The difficulty at this site was its mixture of surfaces. Large ribosomal subunit protein uL23, here from the Terrabacteria group, offered greasy and aromatic side chains beside a cluster of arginines, with exposed strand backbone close by. A binder had to bury oil, respect positive charge and satisfy backbone hydrogen bonds all at once. Every complex described here was modelled and every binding outcome computed from those models; nothing was measured at the bench.

Target, uL23: MHWRDIIRRPVVTEKSNLLADLNNQYTFVVHPRANKMQVKQAIELAWPNVRVEKIRIANMPAKRARRLRRVTIRKDGWKKAIVTLQPGNRIDLFEGV
Starting binder, a 79-residue minibinder: SLEEAKRRLRELYRRYARAGGKLVVFRFEGRTYRARVVALWFAPEGVWAVLRDRGELRYFWLEERDIIELVRALERALQ

Here is the predicted structure of the unmutated complex.
């Protein structure tokens, strides 16, 4: 199993960046059927020098105005994982615009 | 090498962000994107690049060749 089967992409918002900078918490879109153990394994596979302290999972409703790009708004939900790394462990992240 | 490409991308992105994050012209998988580079997430095997085009975010998983293309796009934007 490749770790990208579980970790789909990062969530990049002002809030998620603040969580990373201040709380060592990183937010990802994960596979809809992923559980905490699978997310932990995927993160530690992807970043072997990183140890996960804790994971919080939330199921998010997918609902935004996408009519300019598509005829129909997507109704699918998505699963978010907020991953807290052990102290001193970091994912190399840059955001500035 | 992949690590060299990632190192160069880090260096250029710091300059790019300080310069205000101008629009770049980035080629990826035969398509051309005109967007701002709003975030980079570095992993051992590659980089997630997040680009914004008119408020819409696009997520790119970049391997070594793609990272080199993004470096070139950033260099052009910083001229």
């Amino acid at each position: 199993m490749h770790w990208r089967d579980i970790i789909r992409r990062p969530v990049v918002t002002e809030k998620s960046n603040l969580l990373a900078d201040l709380n060592n918490q990183y937010t990802f879109v994960v596979h809809p059927r992923a559980n905490k153990m699978q997310v932990k394994q995927a993160i530690e596979l992807a970043w072997p020098n990183v140890r996960v302290e804790k994971i919080r999972i939330a199921n998010m409703p997918a609902k935004r105005a996408r009519r300019l790009r598509r005829v129909t708004i997507r109704k699918d939900g998505w699963k978010k994982a907020i991953v807290t790394l052990q102290p001193g462990n970091r994912i190399d992240l840059f955001e500035g615009v | 090498s992949l690590e060299e490409a990632k190192r160069r991308l880090r260096e250029l992105y710091r300059r790019y962000a300080r310069a205000g994050g101008k629009l770049v012209v980035f080629r990826f998988e035969g398509r051309t994107y005109r967007a701002r580079v709003v975030a980079l997430w570095f992993a051992p095997e590659g980089v997630w690049a997040v680009l914004r085009d008119r408020g819409e975010l696009r997520y790119f998983w970049l391997e070594e060749r793609d990272i080199i293309e993004l470096v070139r796009a950033l260099e052009r934007a910083l001229q």

In the starting model, binder helix 1 lay along one side of the site, with R10 in a salt bridge to target D92 and Y13 and R14 against target F94. Binder strand 2 ran through the middle. There L40 and F42 made backbone hydrogen bonds with the target, and W41 reached target P10, Y26, F28 and L93. Binder W48, Y59 and W61, on strands 3 and 4, covered target W3, R4, R9, P10 and W47. This was the first baseline.

Model output for Y13→W + W41→F: essentially unaltered binding to the target. The baseline stayed. On helix 1, W13 kept Y13's contact with target F94 and added E95. On strand 2, F41 kept P10 and L93, gained V12, and lost Y26 and F28. Aromatic had replaced aromatic at both positions, which may be why little changed.

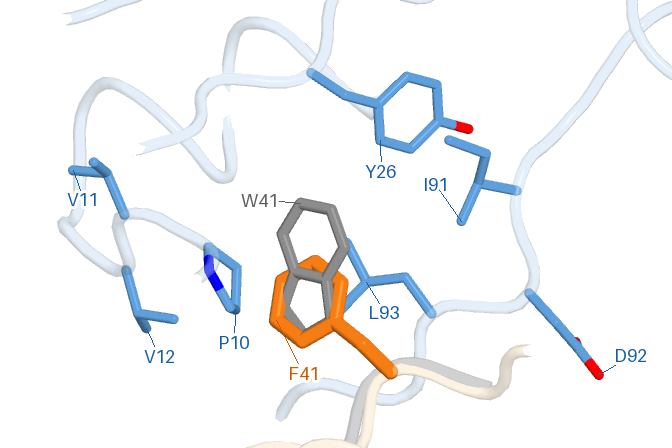
W41→F beside target P10, V11, V12, Y26, I91, D92 and L93, with the old side chain gray, the new one orange and the target's residues blue. Dashes in these pictures mark polar contacts in a single prediction; the discussion ignores those that don't recur across predictions.

The binder was next changed by Y16→K + A17→E, and what followed for predicted binding was no clear net effect. The baseline stayed. Both residues sit on helix 1. Y16 had no lasting contact with the target, and neither did K16. A17 had touched target G96, a contact E17 did not keep. Little was at stake at either position, which probably explains the tie.

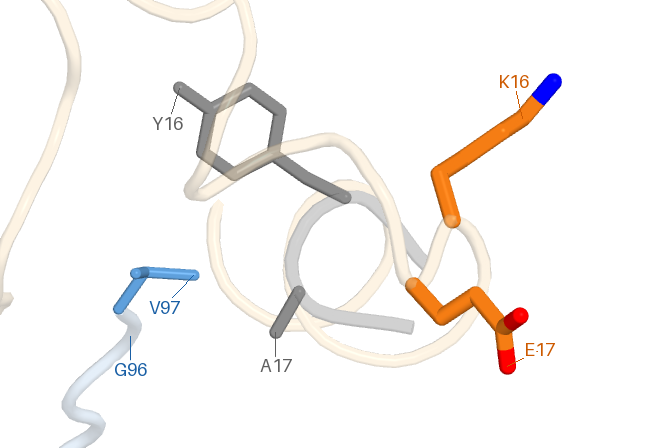
Y16→K and A17→E near target G96 and V97.

W61→Y, compared with the baseline, was predicted to reduce affinity for the target, and it was not carried forward. On strand 4, W61 had covered target W3 and R4. Y61 could not be placed with confidence, so its contacts could not be read. Tyrosine's smaller ring may have covered W3 and R4 less well.

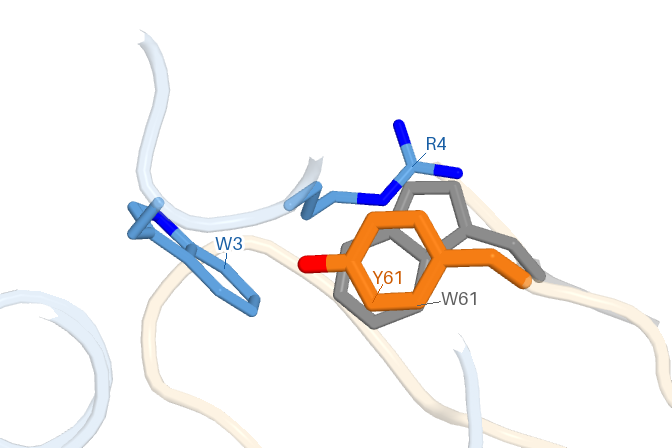
W61→Y beside target W3 and R4.

For the binder in complex with the target, the W41→M mutant was predicted to be a strongly affinity-enhancing change, and it became the new baseline. M41, in the middle of strand 2, kept target P10, F28 and L93, gave up Y26, and gained W47 and I91. Methionine is slim, flexible and nonpolar, so it probably suited this greasy pocket better than a broad, rigid indole.

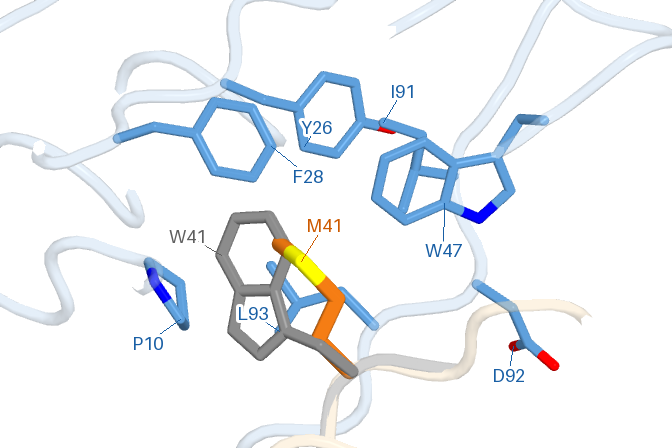
W41→M among target P10, Y26, F28, W47, I91, D92 and L93.

Against the new baseline, G20→E + M41→Y likely lost on binding, and by a wide margin in the model. The baseline stayed. G20, in a loop, had made only slight contact with target V97, whereas M41 sat in the greasy pocket. Neither new side chain was placed reliably. Tyrosine's hydroxyl may have been unwelcome among nonpolar neighbours, but the mutations were made together and the blame cannot be divided.

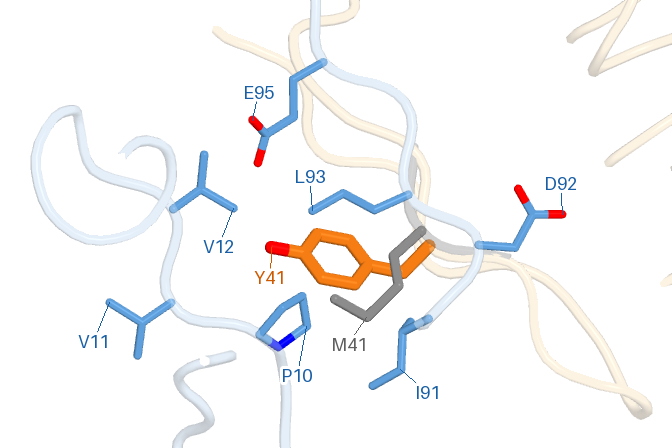
M41→Y beside target P10, V11, V12, I91, D92, L93 and E95.

Model output for A43→P: severely impaired binding to the target. The mutation was dropped. A43, on strand 2, had touched target W47; P43 touched both W3 and W47, so lost contacts did not explain the fall. Proline is rigid and lacks a backbone N–H, and the likelier cause was strain within the strand.

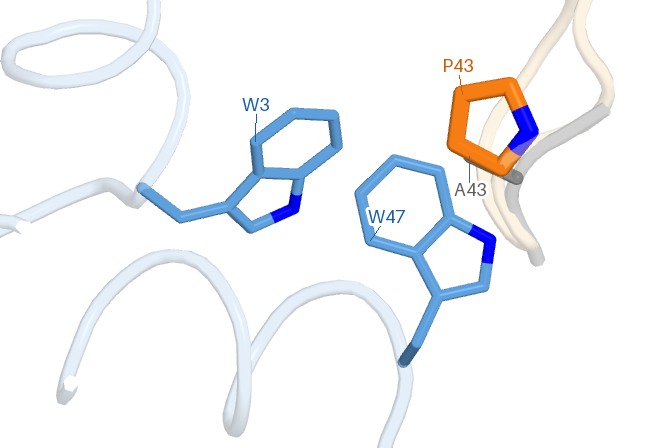
A43→P beside target W3 and W47.

The binder was then changed by L40→M + F42→K, and the predicted consequence for binding was impairment. The baseline stayed. On strand 2, M40 kept the backbone hydrogen bond with target F94, and K42 kept its backbone bonds to W47 and D92 and its packing on D92 and F94. Elsewhere, binder R10 lost its salt bridge to D92. A second positive charge near D92 may have disturbed that pairing, though L40→M could also have contributed.

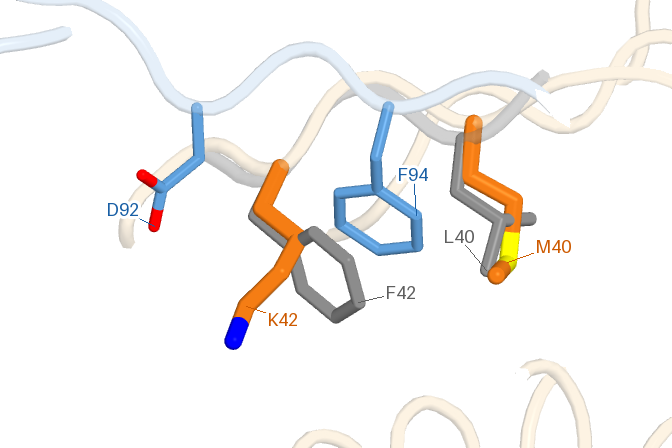
L40→M and F42→K beside target D92 and F94.

W61→Y, now with methionine at position 41 and compared with that baseline, was predicted to reduce affinity for the target sharply. It was not kept. This time Y61 was placed clearly and touched target W3 and R4, just as W61 had. Binder E45 lost its hydrogen bond to W3, which may have contributed, but the contacts did not account for so large a drop.

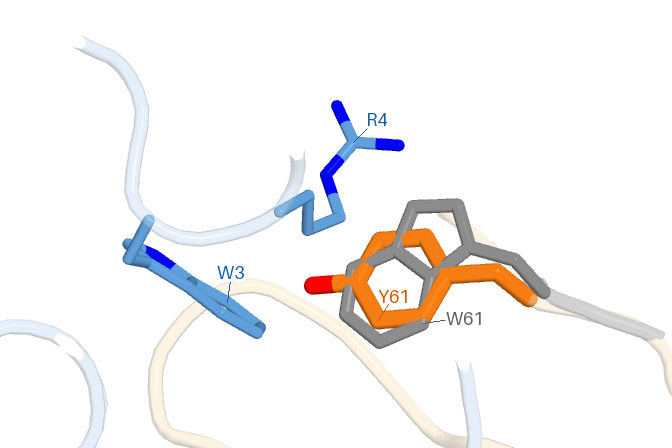
W61→Y beside target W3 and R4, in the binder carrying M41.

For the binder in complex with the target, the L40→A + Y59→L mutant was predicted to be a strongly affinity-reducing change, and the baseline stood. L40 had paired through its backbone with target F94. Y59, on strand 4, had packed on target R9 and hydrogen-bonded to it. Neither replacement was placed confidently. Leucine cannot make a side-chain hydrogen bond, a plausible part of the loss, but the two mutations were not separated.

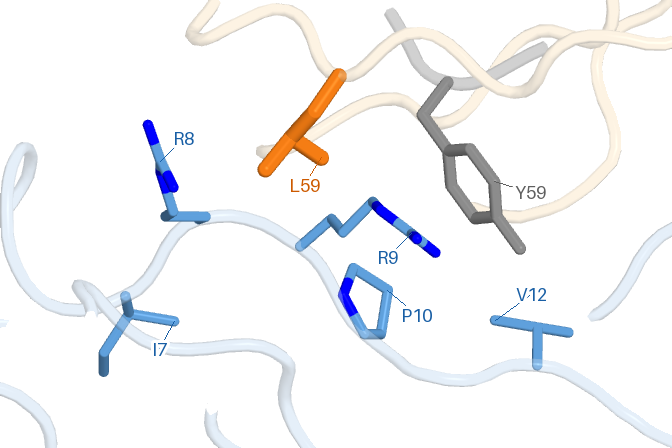
Y59→L near target I7, R8, R9, P10 and V12.

Against the baseline, M41→Q + A43→D likely lost on binding, again heavily by prediction. Both were discarded. These strand 2 positions faced nonpolar surface: M41 the pocket of P10, F28, W47, I91 and L93, and A43 the ring of W47. No reliable contacts could be read for Q41 or D43. Burying a polar amide and a negative charge there probably carried a cost, whichever mutation mattered more.

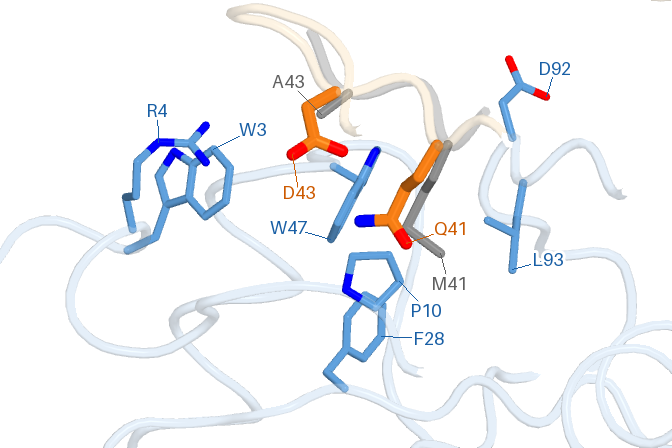
M41→Q and A43→D near target W3, R4, P10, F28, W47, D92 and L93.

Model output for A39→M + M41→F: severely impaired binding to the target. The baseline stayed. On paper the strand 2 contacts grew: M39 kept target V12 and added E95, while F41 kept all of M41's partners and added Y26. More contact did not mean better predicted binding. Two larger side chains may have crowded the strand, though the model did not show which one mattered.

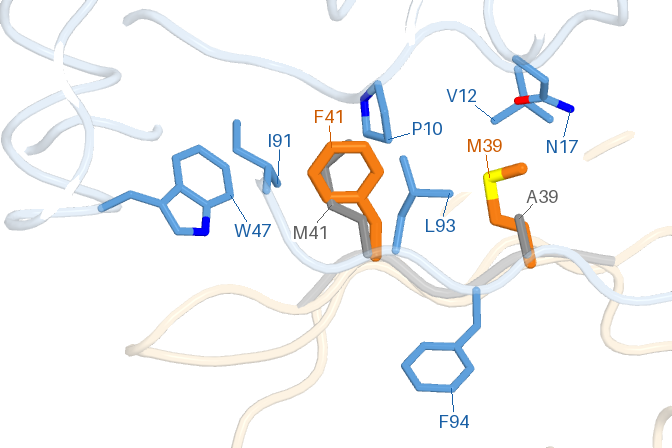
A39→M and M41→F beside target P10, V12, N17, W47, I91, L93 and F94.

The binder was changed by G20→V + G21→I, with no clear net effect on predicted binding. The baseline stayed. Both glycines sit in a loop and had only grazed target V97; neither V20 nor I21 held a steady contact. Extra greasy surface there probably had too little target within reach to matter.

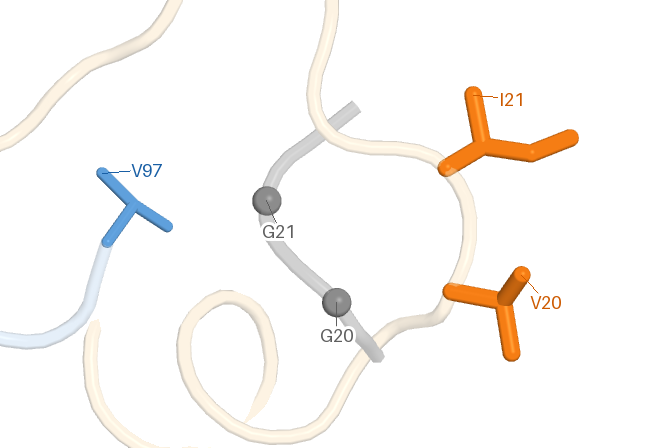
G20→V and G21→I near target V97.

A17→S + W61→V, compared with the baseline, was predicted to reduce affinity for the target greatly, and was set aside. A17 had touched target G96 from helix 1, and W61 had covered W3 and R4 from strand 4. Neither new residue was placed with confidence. Valine has no aromatic face to offer W3 or R4, a likely contributor, but the pair was never split.

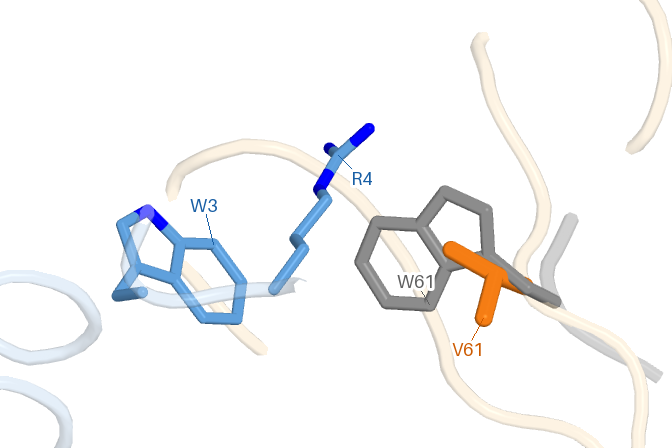
W61→V beside target W3 and R4.

For the binder in complex with the target, the M41→S mutant was predicted to be a strongly affinity-reducing change, and M41 stayed. Here the mutation stood alone. M41 had filled the pocket of P10, F28, W47, I91 and L93; S41 could not be placed reliably. Serine is small and polar, so it probably left greasy surface uncovered.

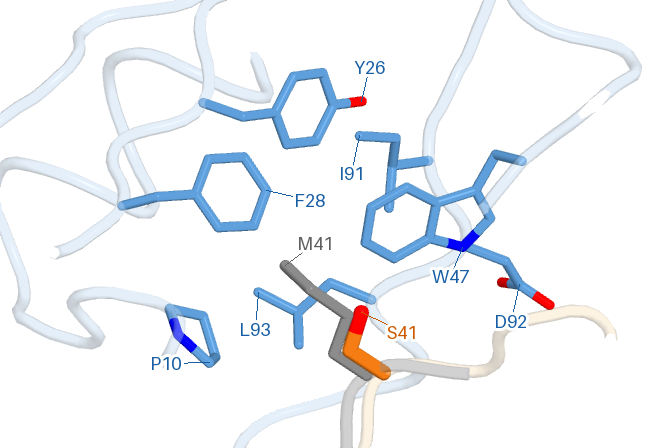
M41→S among target P10, Y26, F28, W47, I91, D92 and L93.

Against the baseline, P44→A + W48→F likely won on binding by a plain predicted margin, and the pair became the new baseline. In the loop, A44 exchanged P44's packing on target A46 and W47 for packing on P48 and a backbone hydrogen bond with A46. On strand 3, F48 kept all of W48's partners: W3, R9, P10 and W47. Alanine has the backbone N–H that proline lacks, which may have eased the new pairing, but the gain belongs to the pair.

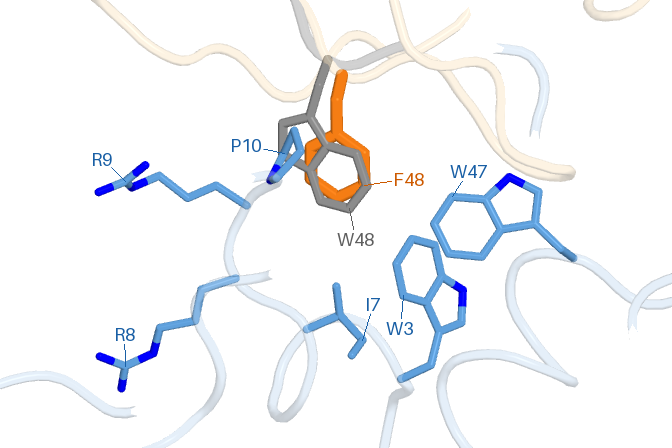
W48→F beside target W3, I7, R8, R9, P10 and W47.

Model output for W61→Y in this newest baseline: essentially unaltered binding to the target. W61 stayed. Y61 again touched target W3 and R4, and E45 again lost its hydrogen bond to W3. The same contact changes had accompanied a large predicted loss before, so the contacts did not explain the difference; the surrounding binder had changed.

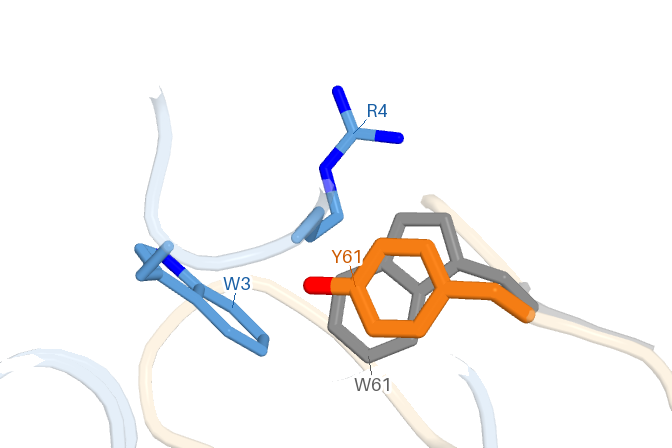
W61→Y beside target W3 and R4, in the binder carrying A44 and F48.

The binder was changed by R10→K + Y59→L, and the predicted consequence for binding was severe impairment. The baseline stayed. On helix 1, K10 kept both the salt bridge to target D92 and the packing on F94. On strand 4, L59 packed on R8 and R9 but lost Y59's hydrogen bond to R9. That loss is a reasonable suspect, though R10→K was not cleared.

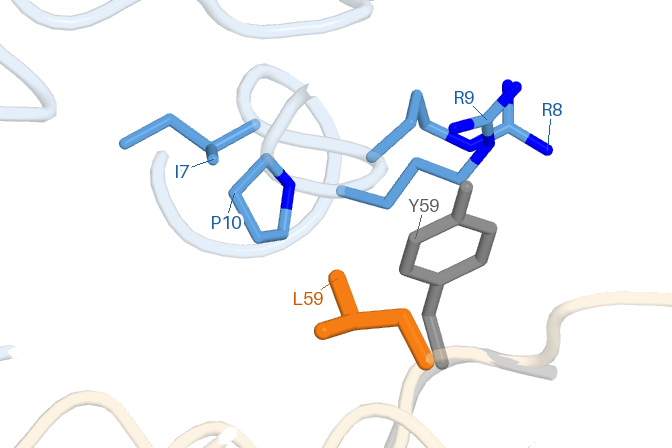
Y59→L beside target I7, R8, R9 and P10, with the old binder laid onto the new pose.

A43→V, compared with the baseline, was predicted to reduce affinity for the target strongly, and A43 stayed. V43 kept target W3 and W47 and added A46, and binder E63 gained a salt bridge to R4. Binder F48, however, lost its contact with W3. Valine's extra bulk may have pushed neighbours out of place in a tight spot.

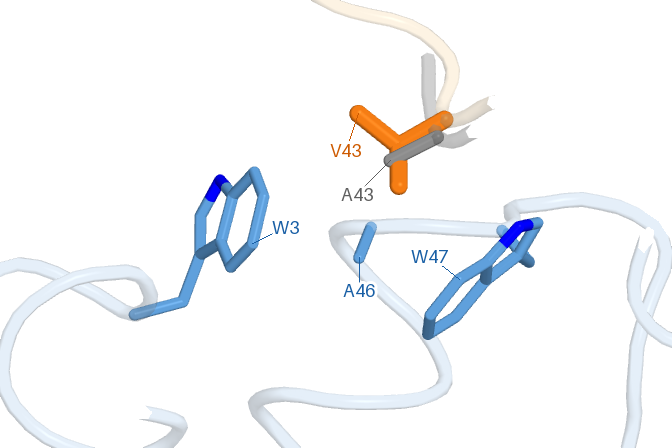
A43→V beside target W3, A46 and W47.

The overall best was therefore the starting binder with W41→M, P44→A and W48→F, predicted to bind far better than the start.

Final binder: SLEEAKRRLRELYRRYARAGGKLVVFRFEGRTYRARVVALMFAAEGVFAVLRDRGELRYFWLEERDIIELVRALERALQ

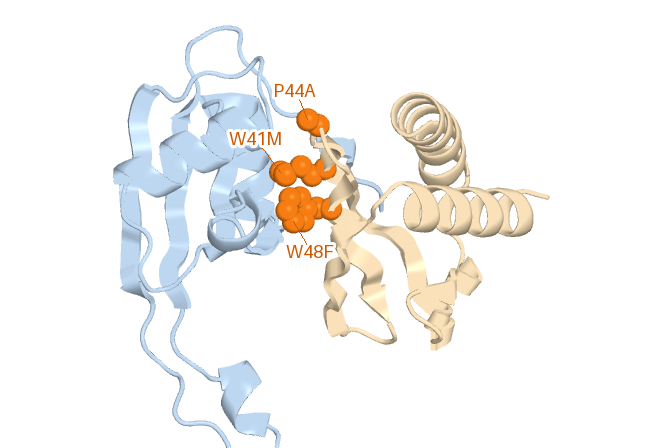
The whole final complex, target pale blue and binder pale orange, with the side chains that differ from the start as orange spheres.

The predictions favored a binder that keeps the middle of strand 2 nonpolar and uncrowded. Position 41 carried the most instructive lesson: methionine suited the pocket of P10, F28, W47, I91 and L93, and serine alone was costly. Tyrosine, glutamine and phenylalanine also fell far short of methionine, but each arrived with a partner. Position 43 favored small alanine: proline and valine each failed alone, and aspartate failed in company.

Around the edge, the models favored a positive charge at 10 for target D92, an aromatic at 13 for F94, and tyrosine at 59, where packing and a hydrogen bond both met R9. Both leucine mutants at 59 fared badly, though never in isolation. Tryptophan at 61 was the steady choice over W3 and R4; tyrosine ranged from a large loss to a tie, depending on the binder around it. Alanine at 44 and phenylalanine at 48 were favored as a pair. Positions 16, 17, 20 and 21 had little contact to lose, and paired mutations at 16 and 17, and at 20 and 21, changed little.

What to avoid, on these predictions, is polarity in the greasy pocket, bulk or proline at 43, and the assumption that more contacts mean tighter binding.